# Antibody mutations against an ANTAR domain-containing response regulator

A helical arginine, surrounded by residues from both antibody chains, marked the site on this target, an ANTAR domain-containing response regulator from an unclassified Acutalibacter. All structures and binding effects described here came from computation rather than measurement.

Target sequence: MMVLEEQVYHMLVISGQDKFNRALLGVLPGVFRAHTCFAKSISQGRGLLADRAFDFVLVNSPLPDGAGLGFAVDISGSRERVVVLMVRAELWGEAYARTAIHGVFTLGKPLSRPGMDQALRWMVSAREKLRQVEKRTLSLEEKMAEIRLVNRAKWILIESCGMDEPQAHRHLEKLAMNHGVTKGQAAQKILEGEFV

Starting Fv: VH: EVQLVESGGGLVQPGGSLRLSCAASGFTVGDYTIHWVRQAPGKGLEWVAEFLDSAGITYYADSVKGRFTISADTSKNTAYLQMNSLRAEDTAVYYCARQQIFDVGGELVPVIAYWGQGTLVTVSS VL: DIQMTQSPSSLSASVGDRVTITCRASQSIDDDLAWYQQKPGKAPKLLIYSASTLQSGVPSRFSGSRSGTDFTLTISSLQPEDFATYYCQQHDSLPLTFGQGTKVEIK

The two are predicted to dock like this:
Amino acid sequence: MMVLEEQVYHMLVISGQDKFNRALLGVLPGVFRAHTCFAKSISQGRGLLADRAFDFVLVNSPLPDGAGLGFAVDISGSRERVVVLMVRAELWGEAYARTAIHGVFTLGKPLSRPGMDQALRWMVSAREKLRQVEKRTLSLEEKMAEIRLVNRAKWILIESCGMDEPQAHRHLEKLAMNHGVTKGQAAQKILEGEFV
Amino acid sequence: EVQLVESGGGLVQPGGSLRLSCAASGFTVGDYTIHWVRQAPGKGLEWVAEFLDSAGITYYADSVKGRFTISADTSKNTAYLQMNSLRAEDTAVYYCARQQIFDVGGELVPVIAYWGQGTLVTVSS
Amino acid sequence: DIQMTQSPSSLSASVGDRVTITCRASQSIDDDLAWYQQKPGKAPKLLIYSASTLQSGVPSRFSGSRSGTDFTLTISSLQPEDFATYYCQQHDSLPLTFGQGTKVEIK
Repeated sequence: MMVLEEQVYHMLVISGQDKFNRALLGVLPGVFRAHTCFAKSISQGRGLLADRAFDFVLVNSPLPDGAGLGFAVDISGSRERVVVLMVRAELWGEAYARTAIHGVFTLGKPLSRPGMDQALRWMVSAREKLRQVEKRTLSLEEKMAEIRLVNRAKWILIESCGMDEPQAHRHLEKLAMNHGVTKGQAAQKILEGEFV
Repeated sequence: EVQLVESGGGLVQPGGSLRLSCAASGFTVGDYTIHWVRQAPGKGLEWVAEFLDSAGITYYADSVKGRFTISADTSKNTAYLQMNSLRAEDTAVYYCARQQIFDVGGELVPVIAYWGQGTLVTVSS
Repeated sequence: DIQMTQSPSSLSASVGDRVTITCRASQSIDDDLAWYQQKPGKAPKLLIYSASTLQSGVPSRFSGSRSGTDFTLTISSLQPEDFATYYCQQHDSLPLTFGQGTKVEIK
């Protein structure tokens, strides 16, 4: 498995079957083993998800308290996690049809070693794609916040200091350049009543 | 070749402590589940505990829970069983053993497959 | 906990005999049963796992079968080296549990 040594992945396995859990631990790469938690029921899994963040949630259907399909859909809404639903191979088609549009991955049982290795690689890629989307969203929000801040500062310079818009813009740019700060930071100082 | 060699057994007073070692060769101890199984003199086999070091996951039999602790030192490729608050009924030959994951009909099955030769622990006043 | 009950506790047989040892689980364990051979003063040796799968290097005279929760180890033609105590062990659920053992003695 390609080494993503800087990235630690936390996995929650929701499974009531000791044999499955012991076999899974025996075949997981070491980087996953150190950060894998187990829940024996849907209810216990919900409790852990409320307390901690997990990059991956594997739901080994069925559980003592339900089949797990609806649960997998419920928790797949978070952009911070990849959800995998594991079902008997003969049930796979129905499970896929009901869950795939919600972003739930489906894997048929019994568990093969090559199949698990491939699934883990795809799960890592999916998780990293989600991380990239989240980073882009935050960057856009930061840029929009800066634009609003700059526009408010320009308004103050126009209204209170008698500048026109080009003068206010240039003044703000000069303040940022002269003080070695961003335009947002310069705008903040203007809003706080500080002038060059 | 997979080999496990236990050591550290001996005579100890009730309430005392003892640490058993399981030196592994032919595999990396942190990558496989290690089991401890004991056999009282003239009696059958009793599972004691299992440990997967790379996962930090342990399970103990109720008879030893709270008194025994498994650990490993990967630099020495050795697993340990720390036994505290020892009782007369803990007298046994202690085996360490390695689990193997077998593929049976496309299903992965965990089985205790390789055993050490054992070390005797005697708890007596 | 899953109890494993072996029978008989001991038996005597001659070289060449067919030997059958049984093990009953207190609940369903699917095919998750292993058989071990232990000679005096030695560690157990894995013979069979998943009820009927023979471990590598184990002679074909050893076989295992299952009927519900009843499991059987068969030695088709007993050899002198087969004098030992045999244990069943369920590998389905924690805690892992063993049968009490069956001692096979040669007449």

Numbering is sequential along each chain. The arginine, Arg22, shared its helix with Asp18, Lys19, Leu25 and Val27. The site also included a strand carrying Arg33 and another helix carrying Arg113. Each candidate was made from the best design so far, called the parent sequence.

## 1. VL Asp92 to Tyr

VL Asp92, which shared a backbone hydrogen bond with target Lys19, became Tyr. This was predicted to diminish binding sharply. No reliable pose emerged, but losing negative charge near target Lys19 and Arg22 may have mattered.

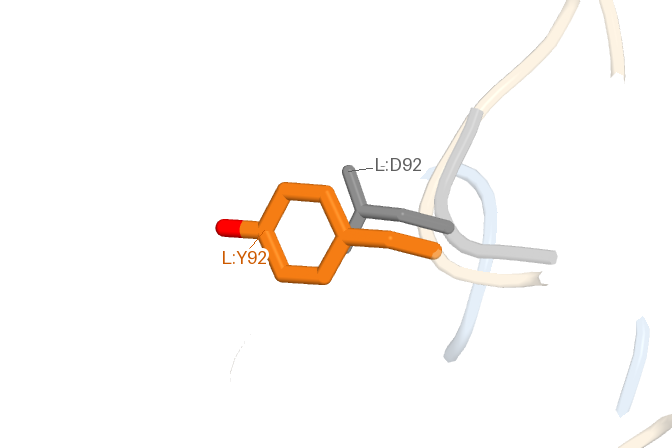
VL Asp92 to Tyr, with the old side chain gray and the new orange; target residues, blue elsewhere, are too distant to appear. The close-ups each come from a single predicted structure, whose polar contacts are dashed; the text goes by what most predictions agree on, which may be fewer bonds.

## 2. VH Gly106 and Leu108 to Tyr

Tyrosines replaced VH Gly106, which grazed target residues 110–112, and VH Leu108, which rested against target Val27, Ser112 and Arg113. The candidate was a poorer predicted binder. Its placement was uncertain; the rings may have crowded this patch.

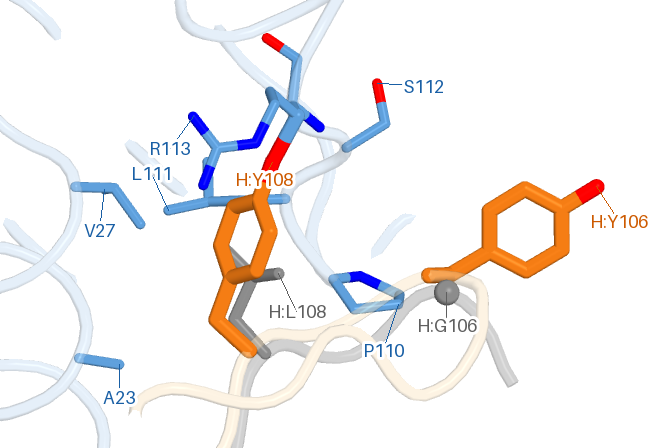
VH Gly106 and Leu108 to Tyr, near target Val27, Ser112 and Arg113.

## 3. VH Gly106 to Thr, Leu108 to Met

At the same patch, VH Gly106 became Thr and Leu108 became Met. The pair was predicted to boost binding and entered the parent sequence. Thr106 formed a backbone hydrogen bond with target Ser112, while Met108 kept leucine's contacts. VH Ile101 and Asp103 newly engaged target Arg113, suggesting a better-seated CDR-H3.

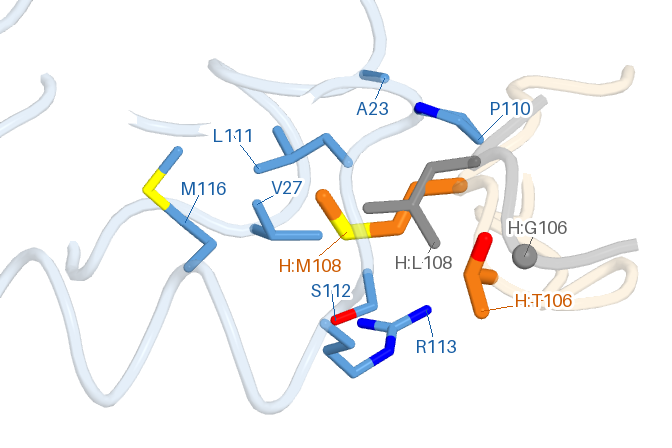
VH Gly106 to Thr and Leu108 to Met, near target Val27, Ser112 and Arg113.

## 4. VH Ser54 to Asp, Met108 to His

VH Ser54, hydrogen-bonded to target Arg33 and Ala34, became Asp, and VH Met108, on the target's Val27 patch, became His. Much weaker binding was predicted, without a dependable pose. Polar histidine may have suited that patch poorly, though either mutation could have been responsible.

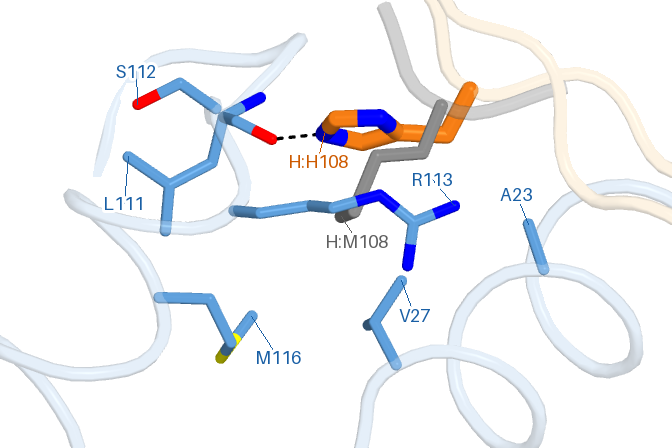
VH Met108 to His, near target Val27, Arg113 and Met116.

## 5. VH Ile101 to Val, Asp103 to Tyr, Thr106 to Ser

Val replaced VH Ile101, which touched target Gly26, Val27 and Arg113. Tyr replaced VH Asp103, salt-bridged to that arginine, and Ser replaced VH Thr106, bonded to target Ser112. This candidate was expected to be a far weaker binder. Its contacts were unresolved, but losing the acid plausibly contributed.

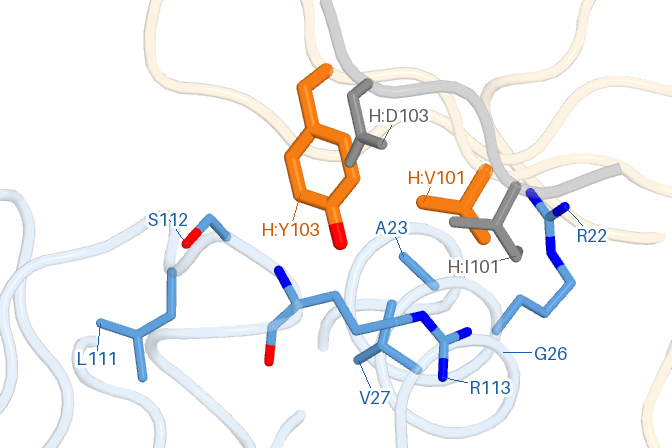
VH Ile101 to Val and Asp103 to Tyr, near target Val27 and Arg113.

## 6. VH Leu52 to Met, Pro110 to Arg

VH Leu52, against target Leu25, became Met, and VH Pro110, against target Lys19, Arg22 and Ala23, became Arg. Together they were predicted to be very harmful. No clear pose resulted; the basic neighbours may have repelled the new arginine.

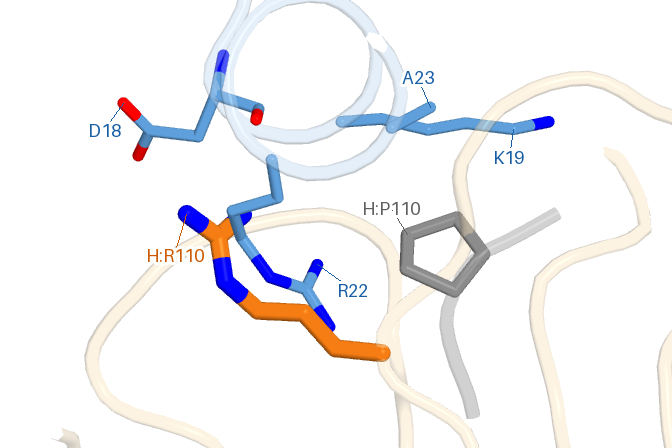
VH Pro110 to Arg, overlaid on the parent's pose near target Lys19 and Arg22.

## 7. VH Ile101 to Leu

VH Ile101, lying on target Gly26, Val27 and Arg113, became Leu. The candidate was predicted to bind more tightly and became the parent sequence. Leucine kept those contacts and reached target Ala23, so branching farther from the backbone probably fitted the helix better. Meanwhile, VH Asp31 lost its hydrogen bond to target Arg33, and VH Pro110 left target Lys19.

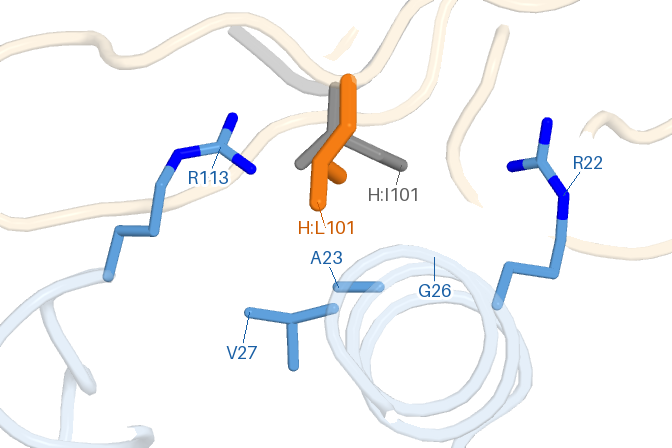
VH Ile101 to Leu, near target Ala23, Gly26 and Val27.

## 8. VL Leu94 to Arg

VL Leu94, which contacted target Asp18 and Arg22, became Arg. The result was a much poorer predicted binder. With no trustworthy pose, repulsion from Arg22 was only a possible explanation.

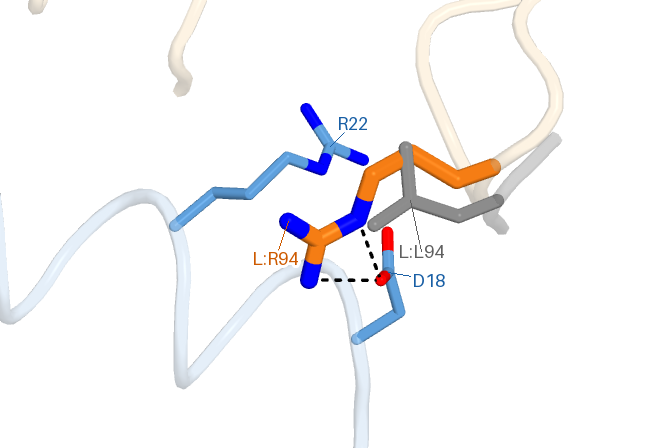
VL Leu94 to Arg, near target Asp18 and Arg22.

## 9. VL Asp92 to Tyr, Leu94 to Arg

Tyr replaced VL Asp92, bonded to target Lys19, and Arg replaced VL Leu94, beside target Asp18 and Arg22. The combination was predicted to diminish binding greatly. It could not be placed reliably, perhaps because both mutations made CDR-L3 more positive.

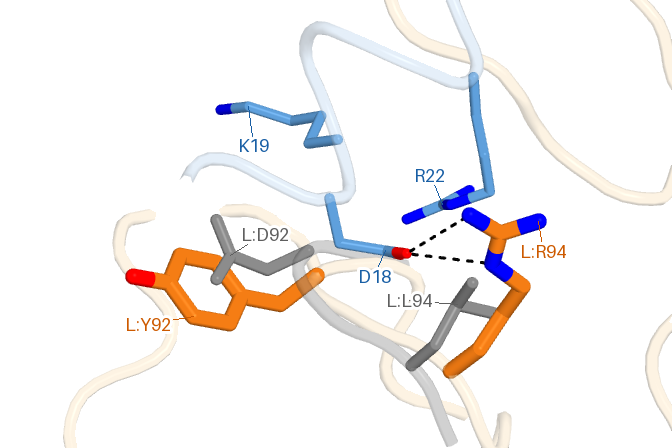
VL Asp92 to Tyr and Leu94 to Arg, near target Asp18, Lys19 and Arg22.

## 10. VH Gln99 to Glu; VL Asp92 to Tyr, Leu94 to Arg

The same VL mutations were joined by Glu in place of VH Gln99, which hydrogen-bonded to target Arg22. The trio was predicted to be harmless, about matching the parent sequence, which was retained.

VL Arg94 formed a salt bridge with target Asp18 despite lying near Arg22, and VL Tyr92 made a backbone hydrogen bond to Arg22. Glu99, the only difference from candidate 9, had no persistent target contact; it may have offset the positive charge from a distance.

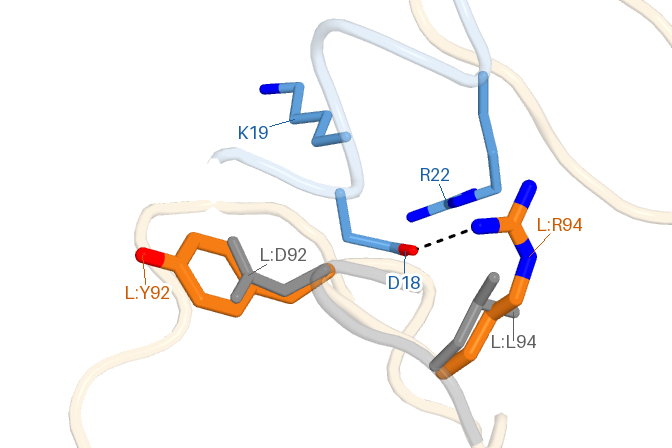
VL Asp92 to Tyr and Leu94 to Arg, beside target Asp18, Lys19 and Arg22.

## 11. VH Leu101 to Gln

VH Leu101, nestled against target Ala23, Gly26, Val27 and Arg113, became Gln. This was predicted to be severely harmful. No convincing pose remained, and a polar amide probably matched the largely nonpolar surface badly.

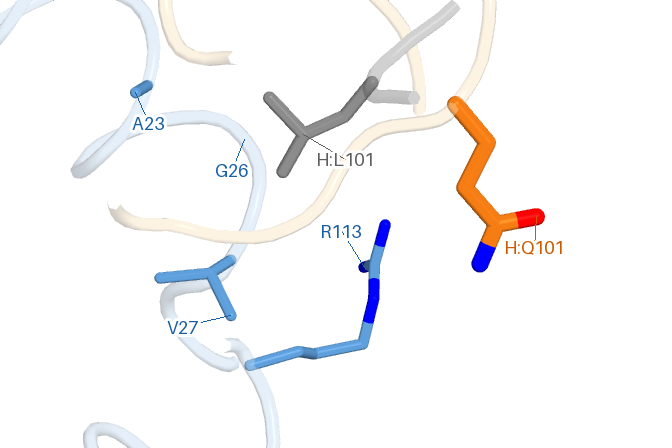
VH Leu101 to Gln, overlaid on the parent's pose near target Ala23, Gly26 and Val27.

## 12. VH Ala55 to Gln, Gln99 to Trp, Met108 to Ser

Gln replaced VH Ala55 beside target Arg33, and Trp replaced VH Gln99 beside target Arg22. Ser replaced VH Met108, whose contacts now included target Met116. A far weaker binder was expected. The pose was uncertain, leaving crowding by tryptophan and lost methionine packing both plausible.

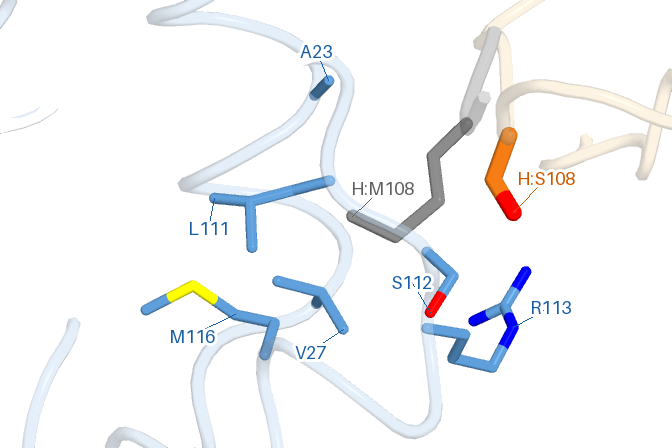
VH Met108 to Ser, overlaid on the parent's pose near target Val27 and Met116.

## 13. VH Ile57 to Ala, Gln99 to Glu; VL Leu94 to Arg

VH Ile57, against target Leu25 and Phe38, became Ala. VH Gln99 and VL Leu94, both touching target Arg22, became Glu and Arg. The set was predicted to be helpful and was carried forward.

Arg94 paired with target Asp18, while Glu99 only brushed Arg22, perhaps again balancing charge. Ala57 still touched Leu25, and its smallness may have let CDR-H2 approach the strand: VH Ala55 and Gly56 gained backbone hydrogen bonds to target Thr36 and Ala34, and VH Asp53 a salt bridge to target Arg33. Some contacts with target Lys19, Arg22 and Ala23 were lost.

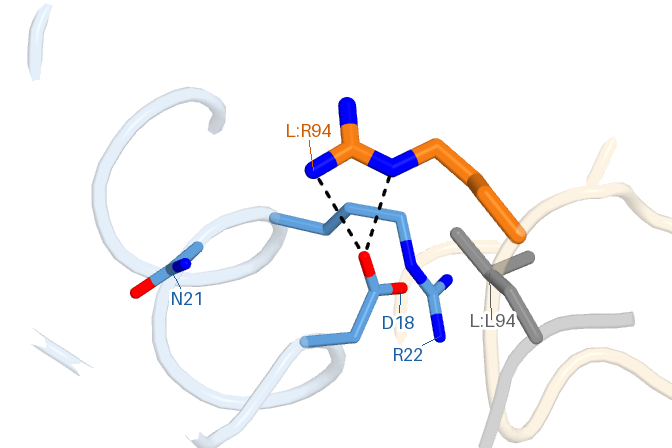
VL Leu94 to Arg, near target Asp18, Asn21 and Arg22.

## 14. VH Ser54 to Gly, Leu101 to Ile, Met108 to Leu

VH Ser54, backbone-bonded to target Ala34, became Gly, while VH Leu101 and Met108, both on target Val27 and Arg113, reverted to Ile and Leu. The candidate was predicted to bind much more weakly. Gly54 kept its bond, but Ile101 packed only against target Gly26, Leu108 made glancing contacts, and VH Asp53 lost its salt bridge. Looser packing likely contributed.

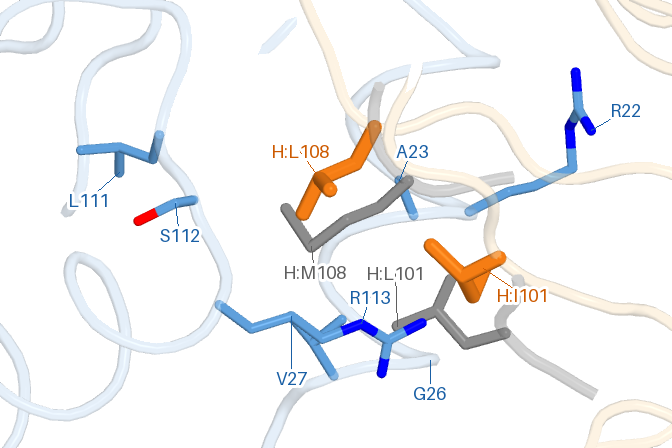
VH Leu101 to Ile and Met108 to Leu, near target Gly26, Val27 and Arg113.

## 15. VH Glu107 to Asp, Pro110 to Arg; VL Asp92 to Trp

VH Glu107, salt-bridged to target Lys19, became Asp. VH Pro110 and VL Asp92, both contacting target Arg22, became Arg and Trp. Predicted binding diminished steeply, with no settled pose. Added positive charge facing the basic helix was one possible cause.

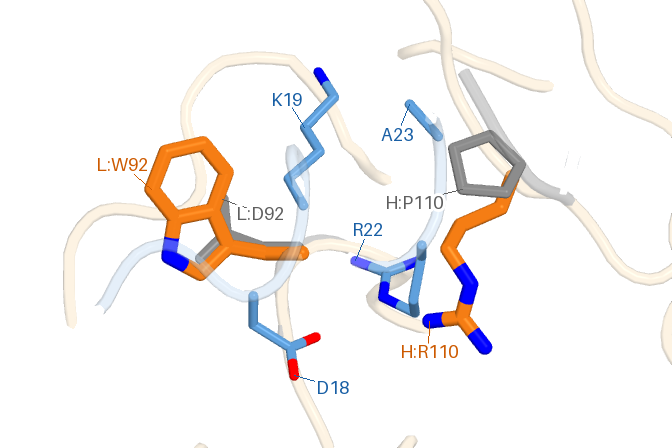
VH Pro110 to Arg and VL Asp92 to Trp, overlaid on the parent's pose near target Lys19 and Arg22.

## 16. VH Ser54 to Asn, Ala55 to Gln; VL Arg94 to Leu

VH Ser54 and Ala55, backbone-bonded to target Ala34 and Thr36, became Asn and Gln. VL Arg94, paired with target Asp18, reverted to Leu. This was a far poorer predicted binder. Its contacts were unclear, but the removed salt bridge or extra bulk along the strand could have been responsible.

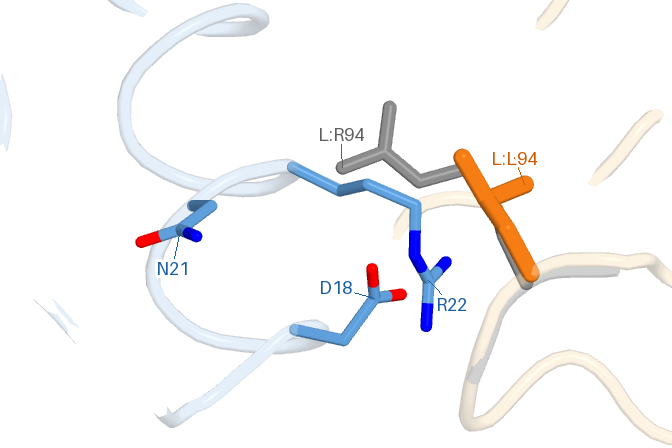
VL Arg94 to Leu, overlaid on the parent's pose near target Asp18 and Arg22.

## The final design and the target's preferences

Candidate 13 was the best overall, with a confidently modelled interface and far better predicted binding than the start. It carried VH Ala57, Glu99, Leu101, Thr106 and Met108, plus VL Arg94.

Final Fv: VH: EVQLVESGGGLVQPGGSLRLSCAASGFTVGDYTIHWVRQAPGKGLEWVAEFLDSAGATYYADSVKGRFTISADTSKNTAYLQMNSLRAEDTAVYYCAREQLFDVGTEMVPVIAYWGQGTLVTVSS VL: DIQMTQSPSSLSASVGDRVTITCRASQSIDDDLAWYQQKPGKAPKLLIYSASTLQSGVPSRFSGSRSGTDFTLTISSLQPEDFATYYCQQHDSRPLTFGQGTKVEIK

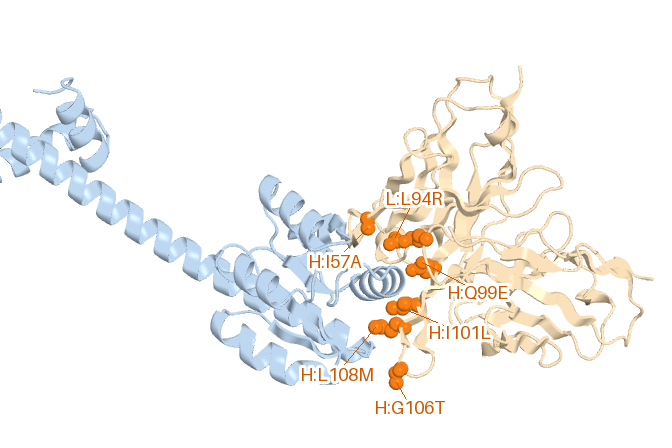
The final complex, with the target pale blue, the binder pale orange and the mutated side chains as orange spheres.

Around target Val27, the predictions favored nonpolar side chains: Leu at VH 101 and, although never tested alone, Met at VH 108. Along the target strand, they favored a CDR-H2 with small residues at VH 54–57, bonding through the backbone.

The preferred design also matched charges. VH Asp53 faced target Arg33, VH Asp103 faced target Arg113, and VH Glu107 and VL Asp32 faced target Lys19. VL Arg94 suited target Asp18 only when VH Glu99 accompanied it. The predictions argued against a polar residue at VH 101, uncompensated positive charge near target Arg22 and, more tentatively, polar or aromatic residues at VH 108.